# Changing a minibinder against YciE

The target was the ferritin-like metal-binding protein YciE from Eubacteriales.

Target sequence: MQPISDSQMYGLFEELIITKRRQRMIEERLFQGMARPIHRKWMYERVQDQYKHERMIQEIANMYLNEEIKIDAIEHNTIPNYSIVQELGNRLEGVASNIQLMAHISQPIEDFKLYKMINSMMSDEYIYQTRLVKMLTEK

Starting minibinder: MTLEELKKEALEAMKNFPEMAENMKAALEVVEQRAEEEGEEEGKRFLSILRTAYMYYAFMFIPGGKEAIRKLLEKQ

This is the structural model for those sequences.
């Protein structure tokens, strides 16, 4: 028996969208504060990926559950204003959280097309993680 | 286990994935910075988080990886 019900899957999709929206808000702030052109380019691309990922998650949810994930309209932004260096480190933790959540969501999905969509988002997360490490280690 | 021992173990775990191993080696510099600033236990916590992410990522792209992920999730 599958351990993950449709109700639980709805909750996981919802959690992933909410988490990625909060991350995107932070990443937009990072973009505005970063000085080096290559770092700004990488953060801009990340922000665009986060918009793309939300659309992809809704598409997966529609195909798997035949539902749209409803997020309450209230935007909640209580994120502390960390230094750029500390926030980049926090973004690495966020990537790990996203990867674990996507791995969890992938388990009951048997449709190869949907599984490949999750892999595509995972690949984007890995690229971002690599760039975060470079931003944190470049002198 | 010490942070140095855990770092060596993480690189060994990735040796069959050379591109990821190189990425992990760079990431270990960030772990060391975190440990210098916030202590060895925070460095270990941070390393554990990063290694777990690399492991899930690797599994998503290999044959049999979905089953490996299932077994890992069952241990949690």

Every structure and every effect on binding described here was predicted by computer, not measured.

## Candidate 1: I49K

With I49K, predicted binding rose. The isoleucine, in binder helix 3, had only grazed target E93 and A96. Lysine settled against both, formed a salt bridge with E93 and hydrogen-bonded to target S97. A long, positively charged side chain probably suited this spot, where a small nonpolar residue lay beside an acidic one. This candidate became the parent sequence.

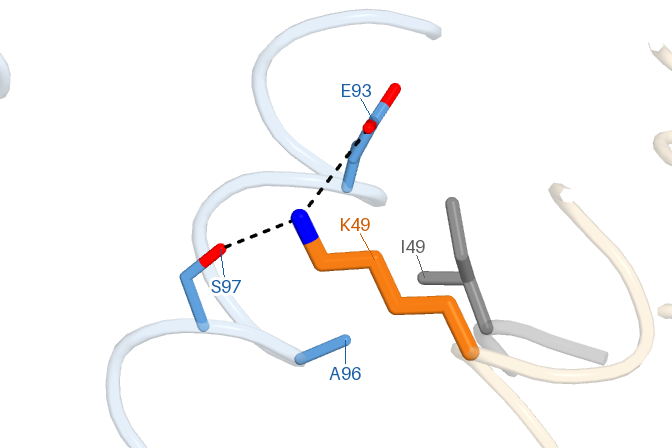
I49K, with the old side chain in gray, the new one in orange, and target E93, A96 and S97 in blue. Throughout, dashed lines are the polar contacts of just the one model drawn; only those that persist from model to model count as bonds in the text.

## Candidate 2: Q33R

My read on the prediction for Q33R was no real difference in affinity. In binder helix 2, arginine turned a glancing contact with target L136 into a hydrogen bond to its backbone. The bond brought no evident benefit, and Q33 stayed.

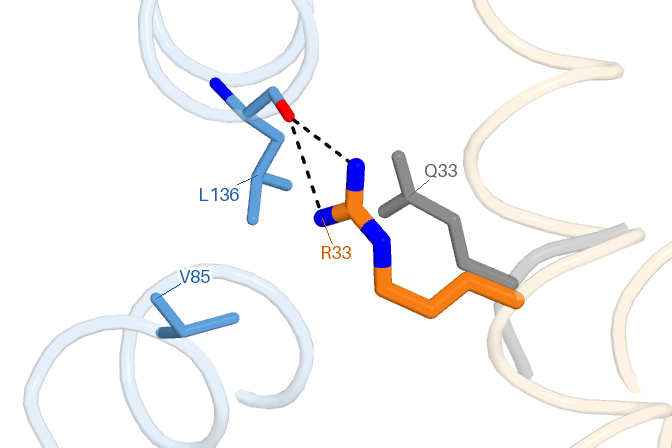
Q33R beside target V85 and L136.

## Candidate 3: Y54R

Against the parent sequence, Y54R won on predicted binding. The helix 3 tyrosine had both leaned against target Q129 and hydrogen-bonded to it, whereas arginine kept only the bond. Nearby, binder M60 gained contact with target A103, and its backbone bonded to target Y115. The contacts at position 54 itself did not explain the gain. Y54R was carried forward.

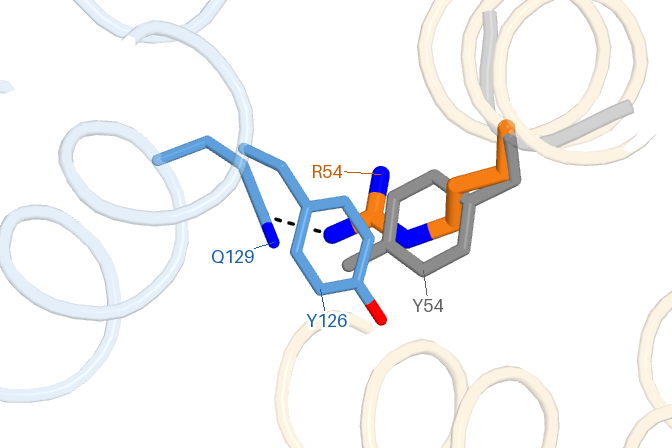
Y54R beside target Y126 and Q129.

## Candidate 4: K49I

Modelled binding dropped sharply with K49I. Restoring isoleucine removed the salt bridge to target E93, the hydrogen bond to S97 and the close fit against A96. Binder helix 2 also lost contacts with target L92, Q129 and L136, suggesting that the lysine helped seat the wider interface. K49 stayed.

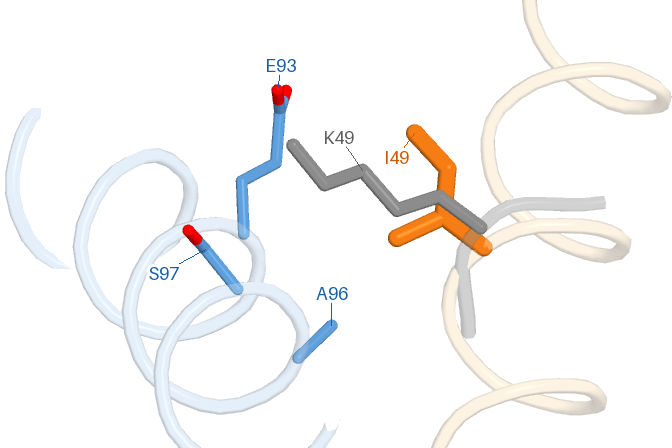
K49I beside target E93, A96 and S97.

## Candidate 5: V30M/L50Y

For V30M/L50Y, the prediction pointed to a large loss in affinity. Binder V30, in helix 2, had nestled among target L92, V133 and L136, but methionine kept only L136. In helix 3, binder position 50 left target L92 for Q129, while binder N23 lost contacts with target Y126, Q129 and T130. The larger side chains may have crowded a snug hydrophobic patch, though neither could be blamed alone. Both were discarded.

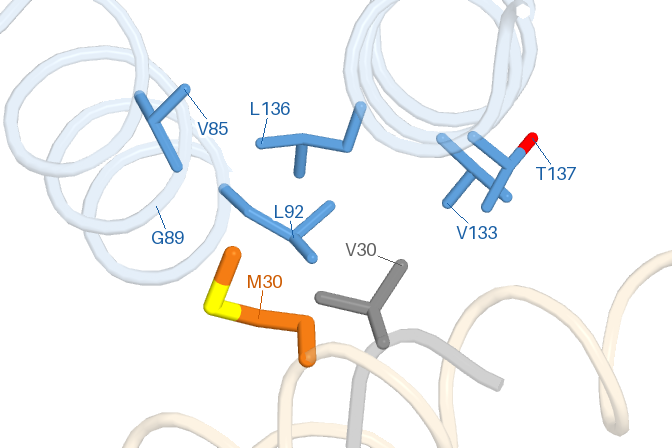
V30M among target residues including L92, V133 and L136.

## Candidate 6: Y56I

Y56I tied with the parent sequence on computed binding. In binder helix 3, isoleucine preserved the tyrosine's contacts with target Q100 and A103 and added I99, as other contacts came and went. The aromatic ring seemed dispensable, but the change was not kept.

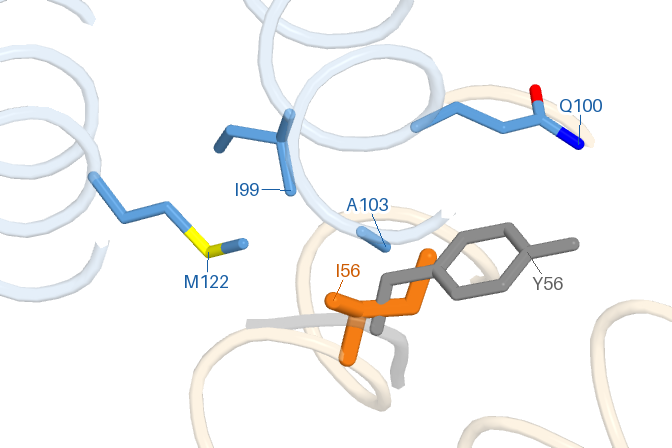
Y56I beside target I99, Q100, A103 and M122.

## Candidate 7: K49H

Given K49H, predicted binding fell steeply. Histidine still rested against target E93, A96 and S97, and it hydrogen-bonded to E93, S97 and Q100. What it lacked was the salt bridge. Histidine is shorter than lysine and mostly uncharged at neutral pH, so hydrogen bonds apparently could not replace a well-placed charge. K49 was retained.

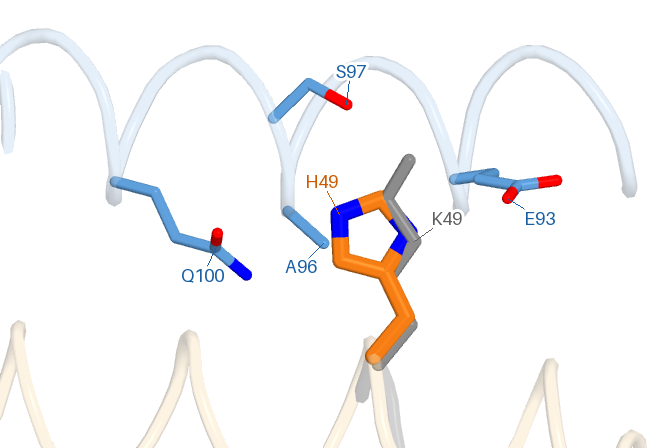
K49H beside target E93, A96, S97 and Q100.

## Candidate 8: A53S

I read A53S as a large loss in predicted affinity. The alanine in binder helix 3 had tucked against target A96 and I99. The serine version could not be placed reliably on the target, leaving its contacts unknown. One plausible cause was the cost of burying a hydroxyl group against nonpolar side chains. A53 stayed.

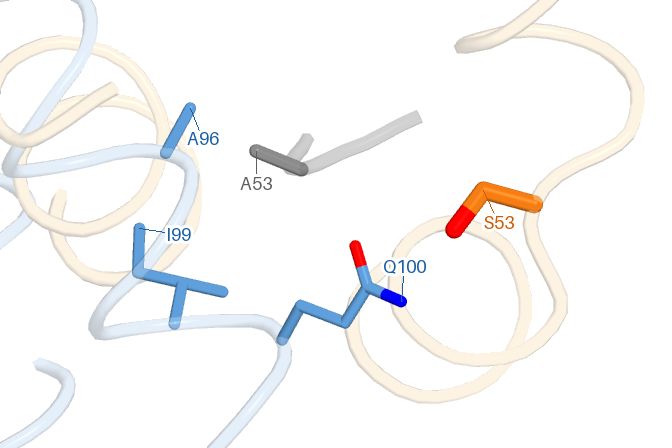
A53S overlaid on the parent sequence's pose, near target A96, I99 and Q100.

## Candidate 9: R34F/F46L

Against the parent sequence, R34F/F46L lost heavily on modelled binding. In binder helix 2, arginine had skimmed target G89, N90 and E93, while phenylalanine lay against Q86 and G89. In helix 3, the smaller leucine kept contact with target E93 but gave up L92.

Binder E37 and E38 picked up contacts around target S83, V85 and Q86, and binder K49 loosened from target A96 and S97. The binder may have shifted to a poorer seat, but the effects of the two changes could not be separated. Neither was kept.

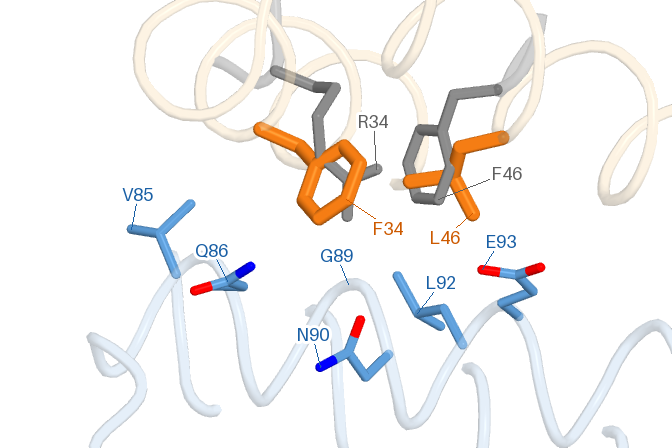
R34F/F46L among target residues including Q86, G89, L92 and E93.

## Candidate 10: F61W

Predicted binding stayed level with F61W. The phenylalanine in binder helix 3 had touched target N119 and M122, and tryptophan held only N119. Neighboring binder Y57 gained contact with target S123. The larger ring appeared to be tolerated without helping, so F61 remained.

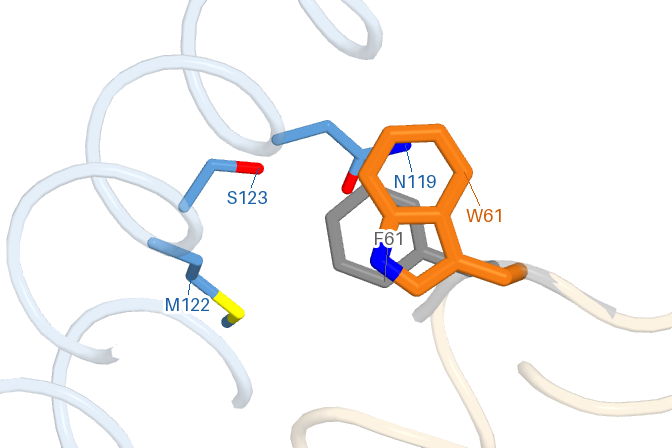
F61W beside target N119, M122 and S123.

## Candidate 11: Y57R

The computed verdict on Y57R was a large loss in affinity. This tyrosine in binder helix 3 had spanned target M122 and Y126. Arginine kept only Y126, and binder M60 lost touch with target A103. A flexible, charged side chain was probably a poor substitute for a ring on this largely hydrophobic surface. Y57 stayed.

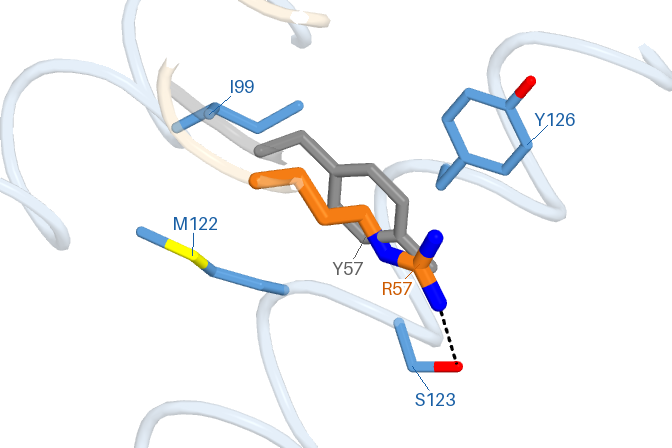
Y57R beside target I99, M122, S123 and Y126.

## Candidate 12: E74R

E74R drew even with the parent sequence on predicted binding. Both side chains, in binder helix 4, merely brushed target M1, which may be why reversing the charge mattered so little. Binder Q76 gained a hydrogen bond to target Q100, but the change was not adopted.

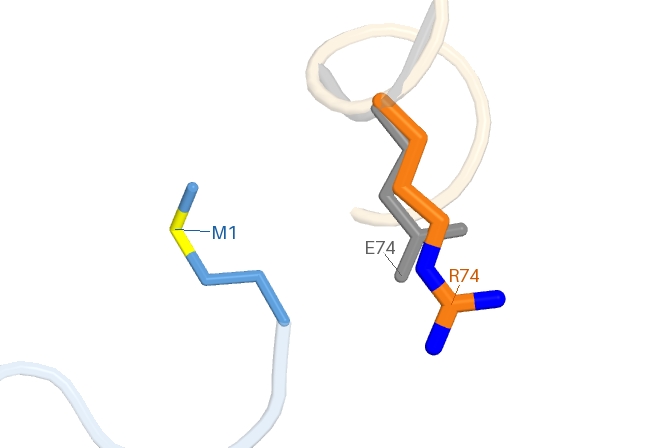
E74R beside target M1.

## Candidate 13: N23S

With N23S, modelled binding held steady. The asparagine in binder helix 2 had hydrogen-bonded to target Y126, Q129 and T130. Serine gave up the T130 bond and the close fit against Y126, but its bonds to Y126 and Q129 apparently sufficed. The parent sequence kept N23.

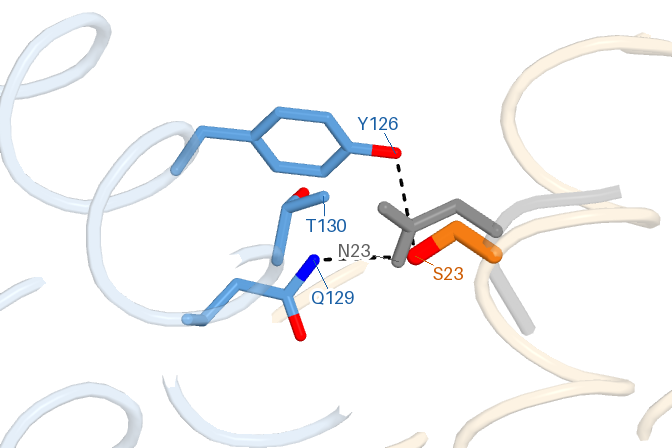
N23S beside target Y126, Q129 and T130.

## Candidate 14: K49M/L50R

My read on K49M/L50R was a large loss in expected affinity. No trustworthy arrangement of the complex emerged, so only the old contacts offered clues. Methionine removed the charge that had paired with target E93, and arginine put a charge where binder L50 had met hydrophobic target L92. Either could have done the damage, and both were discarded.

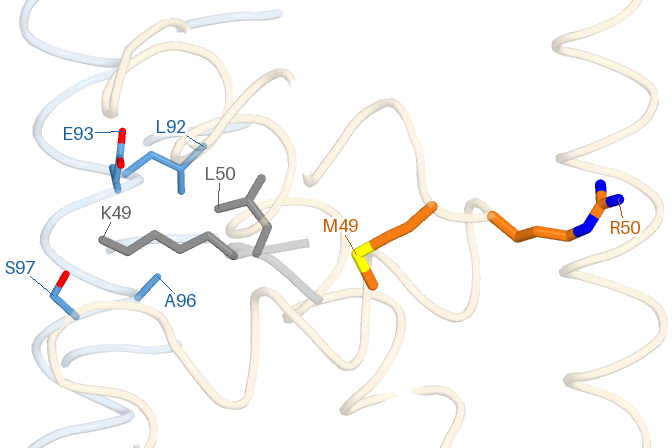
K49M/L50R overlaid on the parent sequence's pose, near target L92, E93, A96 and S97.

## Candidate 15: M20I/Y56L

M20I/Y56L beat the parent sequence on predicted binding. Both binder positions kept their partners: I20 in helix 2 met target Y126, and L56 in helix 3 met target Q100 and A103. Binder L73 gained contact with target A103, while binder M60 and F61 lost some contacts. These shifts did not explain the gain, and neither change was tried alone. The pair was carried forward.

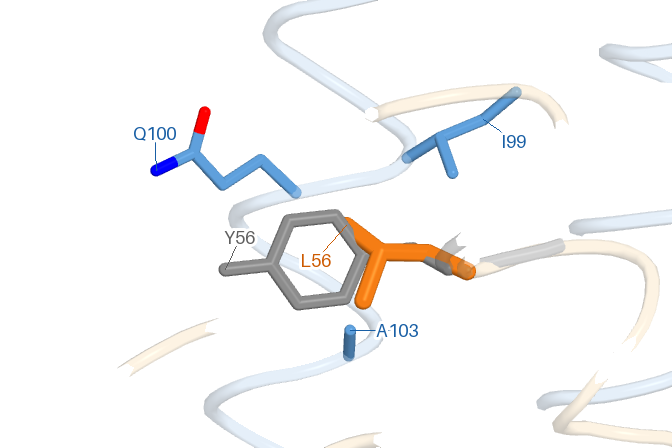
Y56L beside target I99, Q100 and A103.

## Candidate 16: R54M

Computed binding stayed about level with R54M. Methionine traded the hydrogen bond to target Q129 for close contact with Y126 and Q129, while binder N23 lost its bonds to target Q129 and T130. Packing may have offset the lost bonds, and a positive charge seemed unnecessary here. R54 stayed.

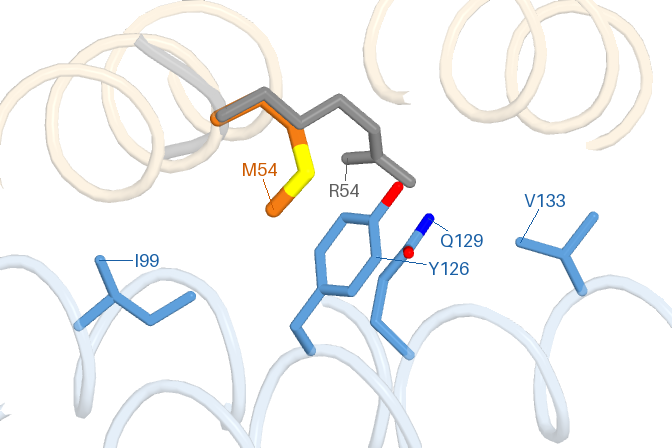
R54M beside target I99, Y126, Q129 and V133.

## The resulting design: M20I/I49K/Y54R/Y56L

Candidate 15 was the best overall, with a confidently modelled interface and far better predicted binding than the starting minibinder.

Final sequence: MTLEELKKEALEAMKNFPEIAENMKAALEVVEQRAEEEGEEEGKRFLSKLRTARMLYAFMFIPGGKEAIRKLLEKQ

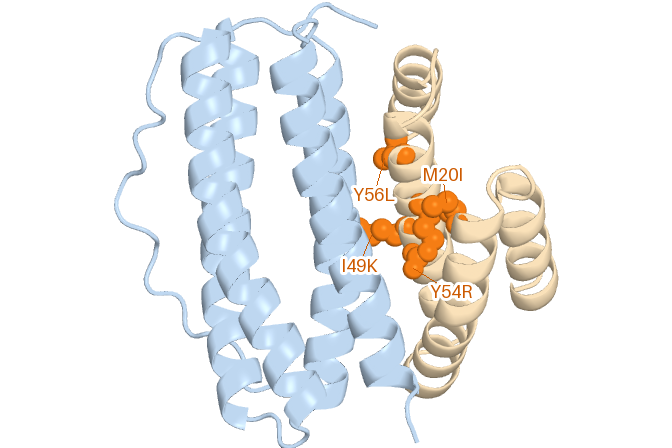
The final complex, with the target in pale blue, the binder in pale orange and the M20I/I49K/Y54R/Y56L side chains as orange spheres.

## What this target wanted from a binder

The predictions most clearly favored lysine at binder position 49, reaching target E93 and S97. Isoleucine and histidine both fared far worse. Further along helix 3, they favored small, nonpolar A53 against target A96 and I99, and aromatic Y57 against target M122 and Y126. Binder V30, F46 and L50 covered the hydrophobic patch around target L92 and looked worth preserving, although that evidence came only from paired changes.

Other binder positions were more forgiving. Arginine outperformed tyrosine at 54, and methionine later matched arginine. Position 56 accepted an aliphatic side chain, with leucine favored in combination with I20. The single changes tried at 23, 33, 61 and 74 made little difference.

The predictions argued against removing the charge at binder position 49, putting serine at 53 or arginine at 57, and disturbing the fit around target L92. Extra hydrogen bonds alone did not reliably improve predicted binding.